# Fitting a minibinder to an M48 peptidase

The surface this binder covers is built mostly from helices, with a short stretch of strand and several loops, and it mixes nonpolar patches with polar and charged side chains. It belongs to a peptidase M48 domain-containing protein from Burkholderiales.

Target sequence: MRWLQVTLLGFGLAHGAQAEDISDVLRRSQQMRLESMPVATDGPKSELIRQSFDLVRRGLPEDVPAELRVVSAGTVAETLHGRIVVVNEALADMPEGARLFVLAHELGHVASHHWQQMDAVYRHWIPAEVTPETTDPVAAPLGREASVTSHRQEFEADAYALRVLRLMGRSSQDAFAAFTQQGMLQDTATHPGTRKRIASLRAEMAGARSGADAE

Starting binder, 70 residues: MSRDEEIEEKLQIIRDFLEEIGIDPDDFFKDFSDEDFDFFVALIDALPGNLGLVAILFVFNNKSSFFRRR

The predicted pose of the binder on its target:
Amino acid sequence: MRWLQVTLLGFGLAHGAQAEDISDVLRRSQQMRLESMPVATDGPKSELIRQSFDLVRRGLPEDVPAELRVVSAGTVAETLHGRIVVVNEALADMPEGARLFVLAHELGHVASHHWQQMDAVYRHWIPAEVTPETTDPVAAPLGREASVTSHRQEFEADAYALRVLRLMGRSSQDAFAAFTQQGMLQDTATHPGTRKRIASLRAEMAGARSGADAE
Amino acid sequence: MSRDEEIEEKLQIIRDFLEEIGIDPDDFFKDFSDEDFDFFVALIDALPGNLGLVAILFVFNNKSSFFRRR
Repeated sequence: MRWLQVTLLGFGLAHGAQAEDISDVLRRSQQMRLESMPVATDGPKSELIRQSFDLVRRGLPEDVPAELRVVSAGTVAETLHGRIVVVNEALADMPEGARLFVLAHELGHVASHHWQQMDAVYRHWIPAEVTPETTDPVAAPLGREASVTSHRQEFEADAYALRVLRLMGRSSQDAFAAFTQQGMLQDTATHPGTRKRIASLRAEMAGARSGADAE
Repeated sequence: MSRDEEIEEKLQIIRDFLEEIGIDPDDFFKDFSDEDFDFFVALIDALPGNLGLVAILFVFNNKSSFFRRR
């Protein structure tokens, strides 16, 4: 009976979705993603994360319109709808510097307009109504361009987070503490591996030092 | 036929598509939680179009910036 109830809701959404463009489909799929993750119980962990989020928000060089959602499962950290920073309550168990870096990284996706950039990738390949005829021939090249875009966006968000930590007076070691918590991961379709992310951050630090020396 | 059999057929089509676009299906699925599978099934059922688009939307809407799972 419960799966029938879900089926009826999904069927109604599918009927509405068949008249939509790709941006509407993206928004709907991200809303489904957001709703799939259980909200964490209020308590010391969510309060610590809220305080950390507010601390990072005060350290930003610009106003970044974002909201925080603390969940108990489904993710470690991600940004949805280009404005909702979603983090697992387990982030409260990380060293403070690592937690601040993760939050700043997610805010970097908002500040850098990464949702809009990815939306533009999808609209380029699927500029009309979403149908099998408009999607089947382009699914493979769309997937490949989305992967390249996602990897670049991760490097940009890491660089953003490093800059924010510096503005807050924090050590660059906070960024490396976050990767220690993550572990050594391989490349995926959406994310460069840990080694590449660390190398990119070291290059950012070297470029900033060189610029300071050149003044 | 059974719900599980319908899901498995769709999963096989998605595995074939992931291979076509250069994503190893075993790597794609290896860290799925129960919640990830529930969301994936819901996405398959709710969205129009081919399963390739569904797979791409799942990959890029179900990503975690930090991949450590609980």

At the outset, the binder's helix 1 rests on target Ala139 and Ala140, while helix 3 lies along target Met32 and Arg33. Helix 4 reaches target Leu26 and Tyr122, and the tail runs beside target Ala77. All structures and binding effects here come from computation, and only experiments could confirm them.

Each candidate makes one mutation in the baseline, the best binder so far.

## 1. L43V

What consequence does L43V have for binding? It is predicted to weaken, so Leu43 stays. In helix 3, this leucine lies against target Ser29 and Met32. The shorter, beta-branched valine may reach less far and suit the helix less well, but it cannot be placed reliably, so its contacts offer no explanation.

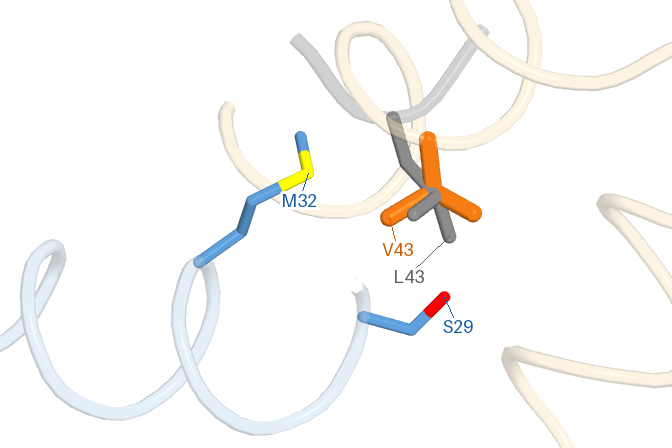
L43V beside target Ser29 and Met32, with the old side chain gray, the new one orange and target residues blue. In every panel, a dashed line is a polar contact in that particular model; some don't hold up in repeat predictions, and the text doesn't count them.

## 2. F60D

Does F60D do anything to binding at all? Yes, it weakens predicted binding and is dropped. Phe60, in helix 4, covers target Ala146, Ser147, Ser150 and Thr190, whereas aspartate only grazes target Gln30, Tyr122 and Thr190. Trading a broad ring for a small charged group probably sacrifices useful packing.

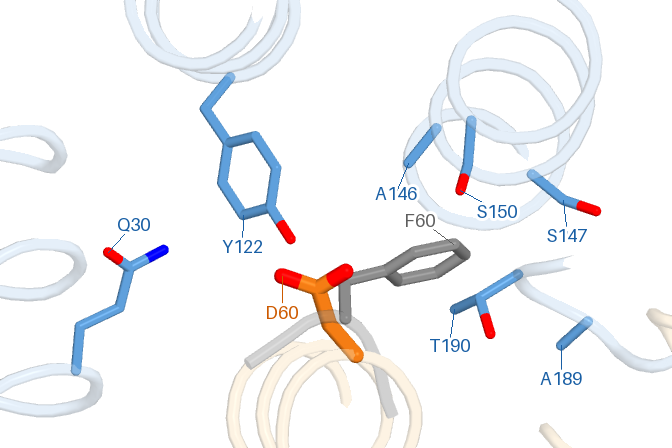
F60D with target Gln30, Tyr122, Ala146, Ser147, Ser150 and Thr190.

## 3. L47F

Would L47F compromise the binder's hold? Unlikely; the predicted hold tightens greatly, and this candidate becomes the baseline. In the loop after helix 3, leucine meets target Val25, while phenylalanine also reaches target Arg28. A ring can lie along an arginine side chain, which may help. Changes elsewhere could matter too, as binder Ile21 gains contact with target Gly143 and Arg144.

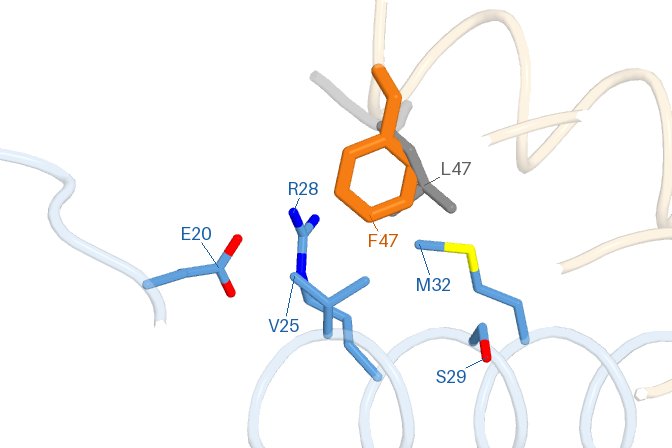
L47F with target Val25, Arg28, Ser29 and Met32.

## 4. K63H

What does K63H mean for binding? Modelled binding becomes weaker, so Lys63 remains. This tail lysine leans on target Thr190, but histidine finds no lasting partner. Its binder neighbours Asn62 and Ser64 also lose hydrogen bonds, to target Arg33 and the Val76 backbone respectively. A long, flexible, positive side chain may fit better here.

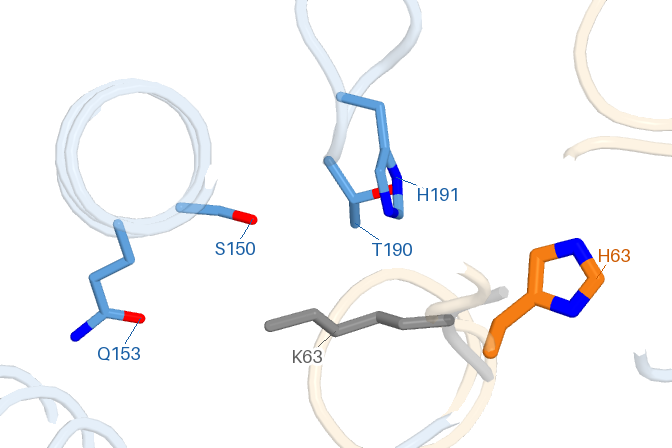
K63H near target Ser150, Gln153, Thr190 and His191.

## 5. L53R

Does L53R affect binding at all? Yes, predicted binding is far weaker, and the baseline stands. Leu53, in helix 4, nestles among target Val25, Val130 and Thr135. Arginine keeps no stable contact, and the binder shifts on the target. This largely nonpolar site probably cannot accommodate a long, charged group that needs water or polar partners.

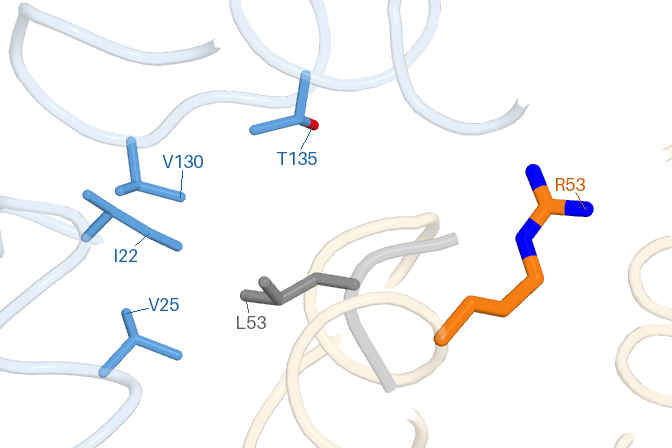
L53R among target Ile22, Val25, Val130 and Thr135.

## 6. D4E

Is D4E likely to loosen the hold? No, the computed hold is about the same, and the mutation is not kept. Early in helix 1, neither aspartate nor glutamate makes sustained contact with the target. Lengthening the side chain while preserving its charge presumably matters little there.

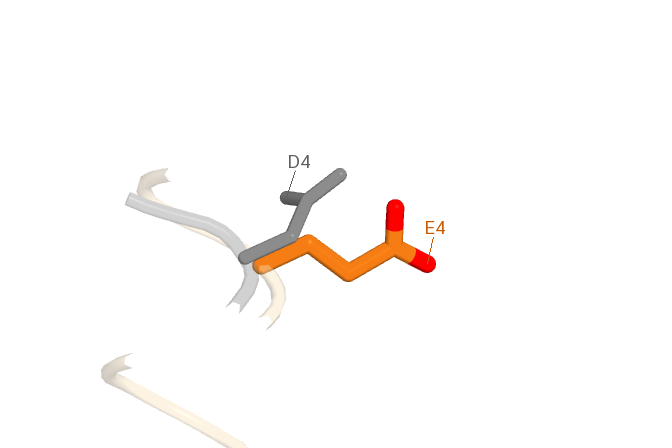
D4E, with no target residue close enough to draw.

## 7. R69L

What consequence does R69L have for binding? Essentially none is predicted, so Arg69 stays. This tail arginine touches target Gly74 and shares a backbone hydrogen bond with it. Leucine instead settles against target Val76, Asn88 and Ala90, while binder Ser64 and Ser65 give up hydrogen bonds. New packing may roughly offset the lost polar contacts.

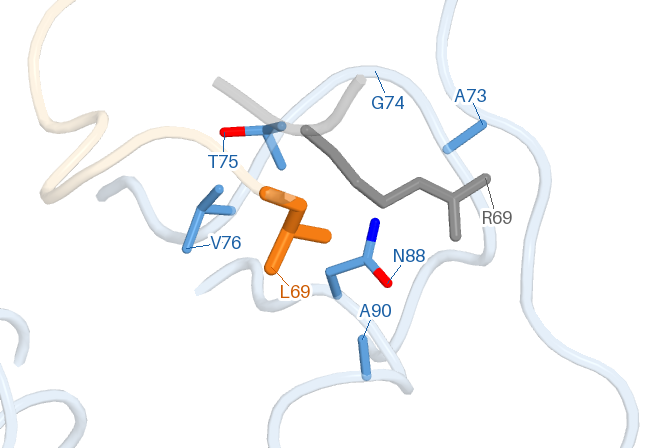
R69L with target Gly74, Val76, Asn88 and Ala90.

## 8. I21M

Does I21M do anything to binding? Yes, it strengthens predicted binding and joins L47F in the baseline. From helix 1, isoleucine contacts target Ala140, Gly143 and Arg144; methionine covers target Ala139, Ala140 and Gly143. Its flexible, unbranched chain may follow this shallow surface of small residues more closely. The backbone of binder Ile56 also gains a hydrogen bond to target Tyr122.

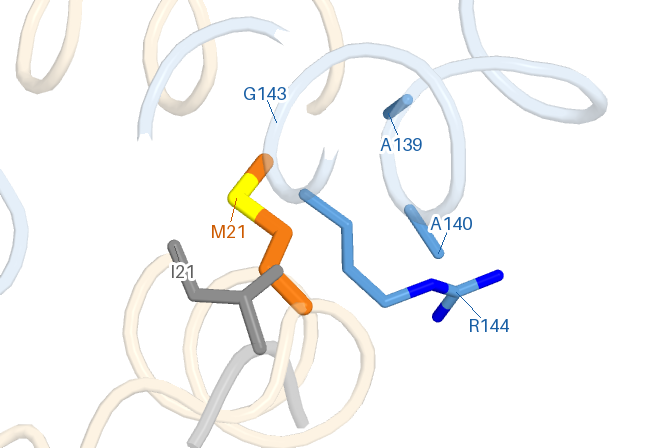
I21M against target Ala139, Ala140, Gly143 and Arg144.

## 9. G52K

Would G52K compromise the hold? Yes, a looser hold is predicted, and Gly52 is retained. In helix 4, the glycine backbone hydrogen-bonds to target Asp136. Lysine rests against target Asp136 and Ala139 without that bond. Although the opposite charges could attract, adding a side chain may prevent the backbone's close approach.

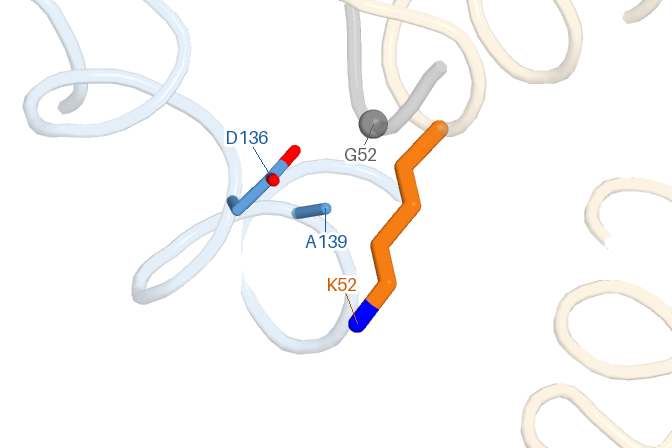
G52K beside target Asp136 and Ala139.

## 10. F60H

What happens to binding with F60H? It weakens in the prediction, so the baseline is unchanged. By now, binder Phe60 sits among target Leu26, Gln30, Trp115, Met118 and Tyr122. Within that pocket, histidine keeps Leu26 and Tyr122 and hydrogen-bonds to Gln30, but loses Trp115 and Met118. Together with F60D, this suggests a preference for a large nonpolar ring.

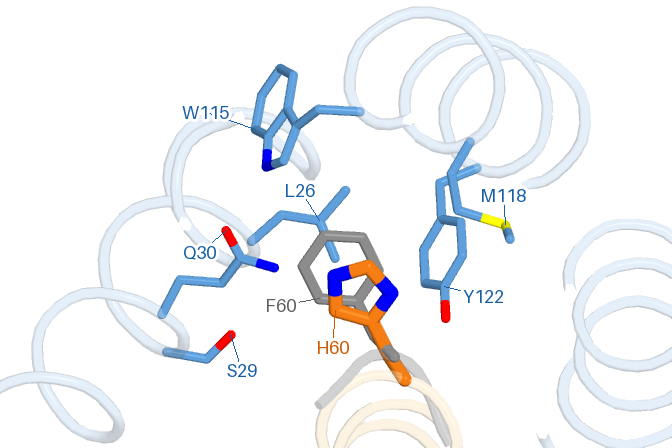
F60H among target Leu26, Gln30, Trp115, Met118 and Tyr122.

## 11. F47I

Does F47I make any difference to binding? Yes, computed binding falls sharply, and Phe47 stays. Isoleucine preserves this loop position's contact with target Val25 but misses target Arg28. Further away, binder Leu53 loses target Val130. The missing ring may contribute, or branching close to the backbone may disturb the loop.

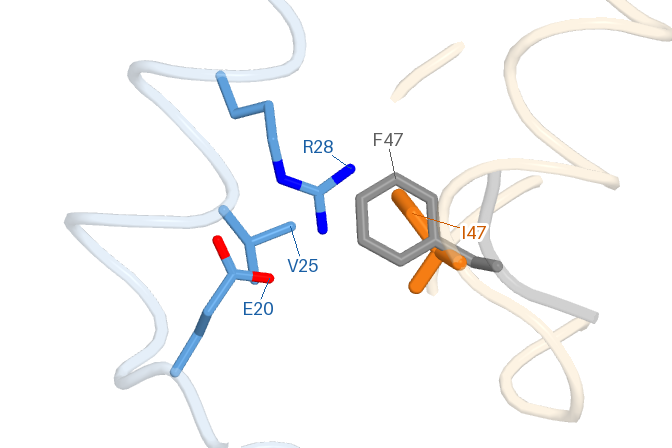
F47I with target Glu20, Val25 and Arg28.

## 12. F39M

Is F39M likely to compromise the hold? Yes, the modelled hold weakens, and the mutation is set aside. Both side chains reach from helix 3 to target Met32 and Arg33, so their partners alone do not explain the result. A flat, rigid ring may cover those long side chains better than flexible methionine does.

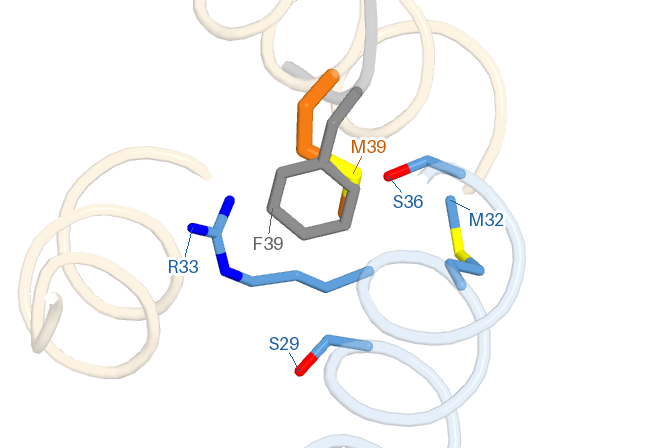
F39M with target Ser29, Met32, Arg33 and Ser36.

## 13. G49A

What consequence does G49A have for binding? Predicted binding is about unchanged, and Gly49 remains. In the loop before helix 4, glycine and alanine both merely brush target Pro132. There seems to be room for a methyl group, but little for it to grip.

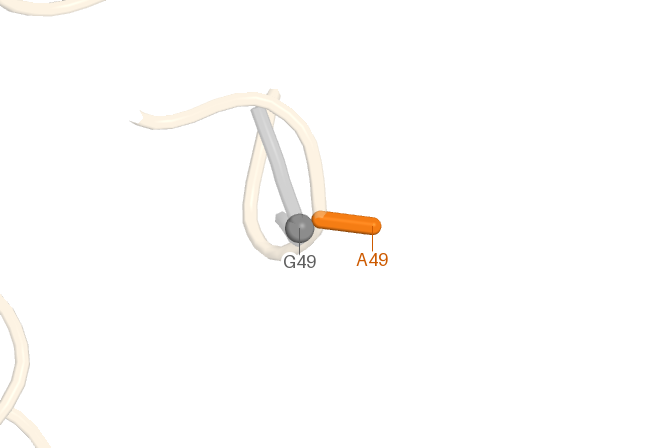
G49A, with no target residue near enough to be shown.

## 14. F47N

Does F47N do anything to binding at all? Not really; it is predicted to be neutral, and the baseline keeps Phe47. Asparagine gives up the ring's contacts with target Val25 and Arg28 and forms no lasting replacement. Contact with Arg28 therefore cannot by itself explain the results at this position. Asparagine might suit the loop's shape better than leucine or isoleucine, but the contacts leave that unresolved.

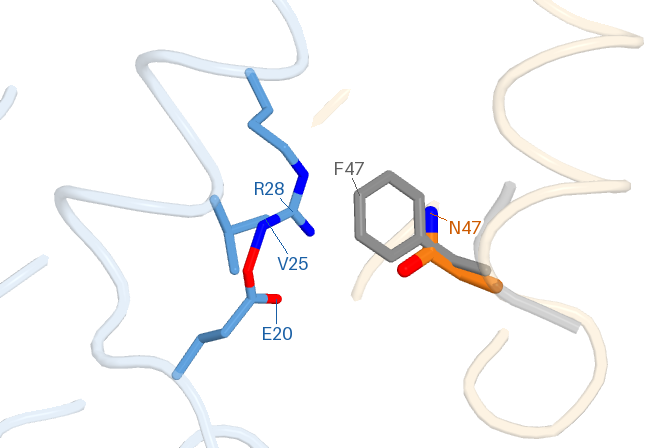
F47N with target Glu20, Val25 and Arg28.

## 15. E20N

Would E20N weaken the hold? Unlikely; it is expected to stay about the same, so binder Glu20 is kept. This helix 1 position hydrogen-bonds to target Arg144 through its backbone, which asparagine does too. The negative charge appears to add little.

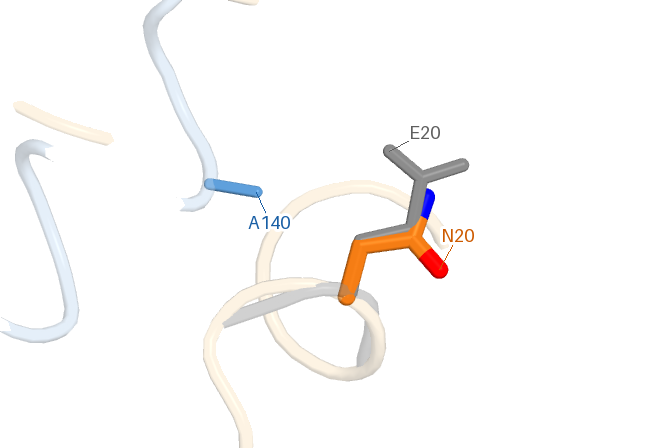
E20N near target Ala140.

## 16. N50I

What does N50I do to binding? Predicted binding becomes much weaker, and Asn50 stays. This loop asparagine touches target Pro132 and hydrogen-bonds to target Thr135. Isoleucine contacts both, plus target Thr131, but its side chain cannot form the bond. Binder Gly52 also loses its hydrogen bond to target Asp136, suggesting that asparagine helps position this stretch of backbone.

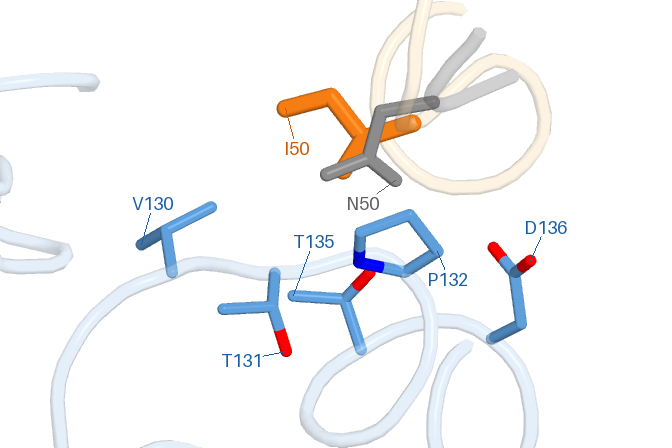
N50I with target Thr131, Pro132, Thr135 and Asp136.

## 17. K63R

Does K63R change binding at all? Not appreciably in the prediction, so Lys63 remains. In this baseline the tail lysine only skims target residues such as Gln30, Glu78 and His191, and arginine is similarly loose. Given the histidine result, length or positive charge may matter more than any particular contact.

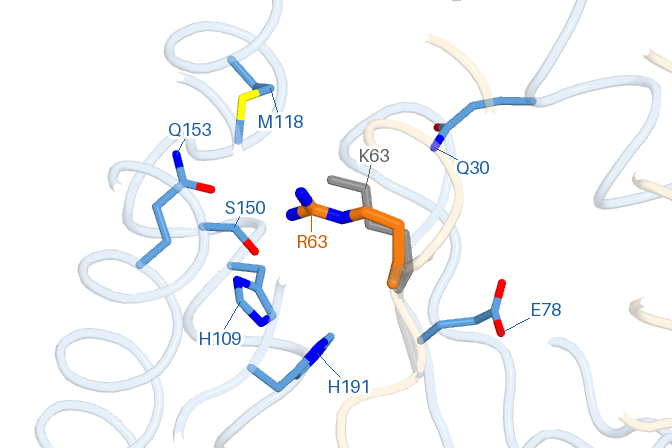
K63R near target Gln30, Glu78, His109 and His191.

## 18. N61Y

Would N61Y compromise the hold? Yes, it is predicted to slacken, and the mutation is not adopted. At the end of helix 4, Asn61 hydrogen-bonds to target Ser29. Tyrosine instead lies against target Arg33 and bonds to it, while binder Asn62 and Ser64 lose hydrogen bonds to target Thr190 and Thr75 respectively. The bulky ring may displace the start of the tail.

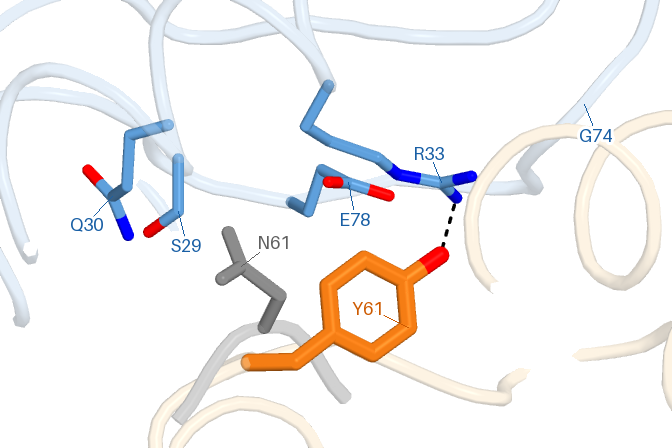
N61Y with target Ser29, Gln30 and Arg33.

## The resulting design

The best design overall is L47F/I21M, with a confidently modelled interface and far better predicted binding than the start.

Final binder: MSRDEEIEEKLQIIRDFLEEMGIDPDDFFKDFSDEDFDFFVALIDAFPGNLGLVAILFVFNNKSSFFRRR

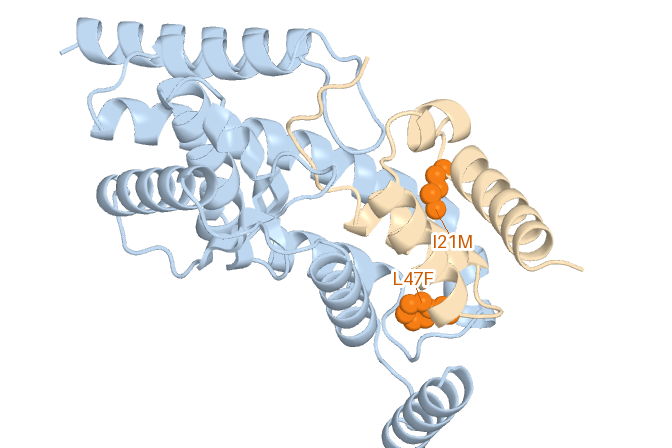
The whole final complex, with the target pale blue, the binder pale orange and the L47F/I21M side chains as orange spheres.

## What does this target want from a binder?

The predictions favor nonpolar side chains matched to the shape of each patch. On the binder, that means Phe60 in the pocket around target Trp115 and Tyr122, Leu53 between target Val25 and Val130, and Phe39 and Leu43 along target Met32. Binder Met21 suits the shallow surface at target Ala139 and Ala140. At binder position 47, phenylalanine is strongly favored over leucine and isoleucine, although asparagine does about as well, so a ring is not essential.

The predictions also favor small residues that preserve hydrogen bonds: binder Asn50 to target Thr135, the binder Gly52 backbone to target Asp136, and binder Asn61 to target Ser29. In the tail, position 63 accepts lysine or arginine better than histidine. Binder Ser64, Ser65 and Phe66 make extensive modelled contacts, but no candidate tests them. The changes tried at binder positions 4, 20, 49 and 69 make little predicted difference.

The predictions argue against putting charge into the nonpolar sites at binder positions 53 and 60, beta-branched residues at 43, 47 and 50, or extra bulk at 52 and 61, where new contacts come at the expense of existing hydrogen bonds.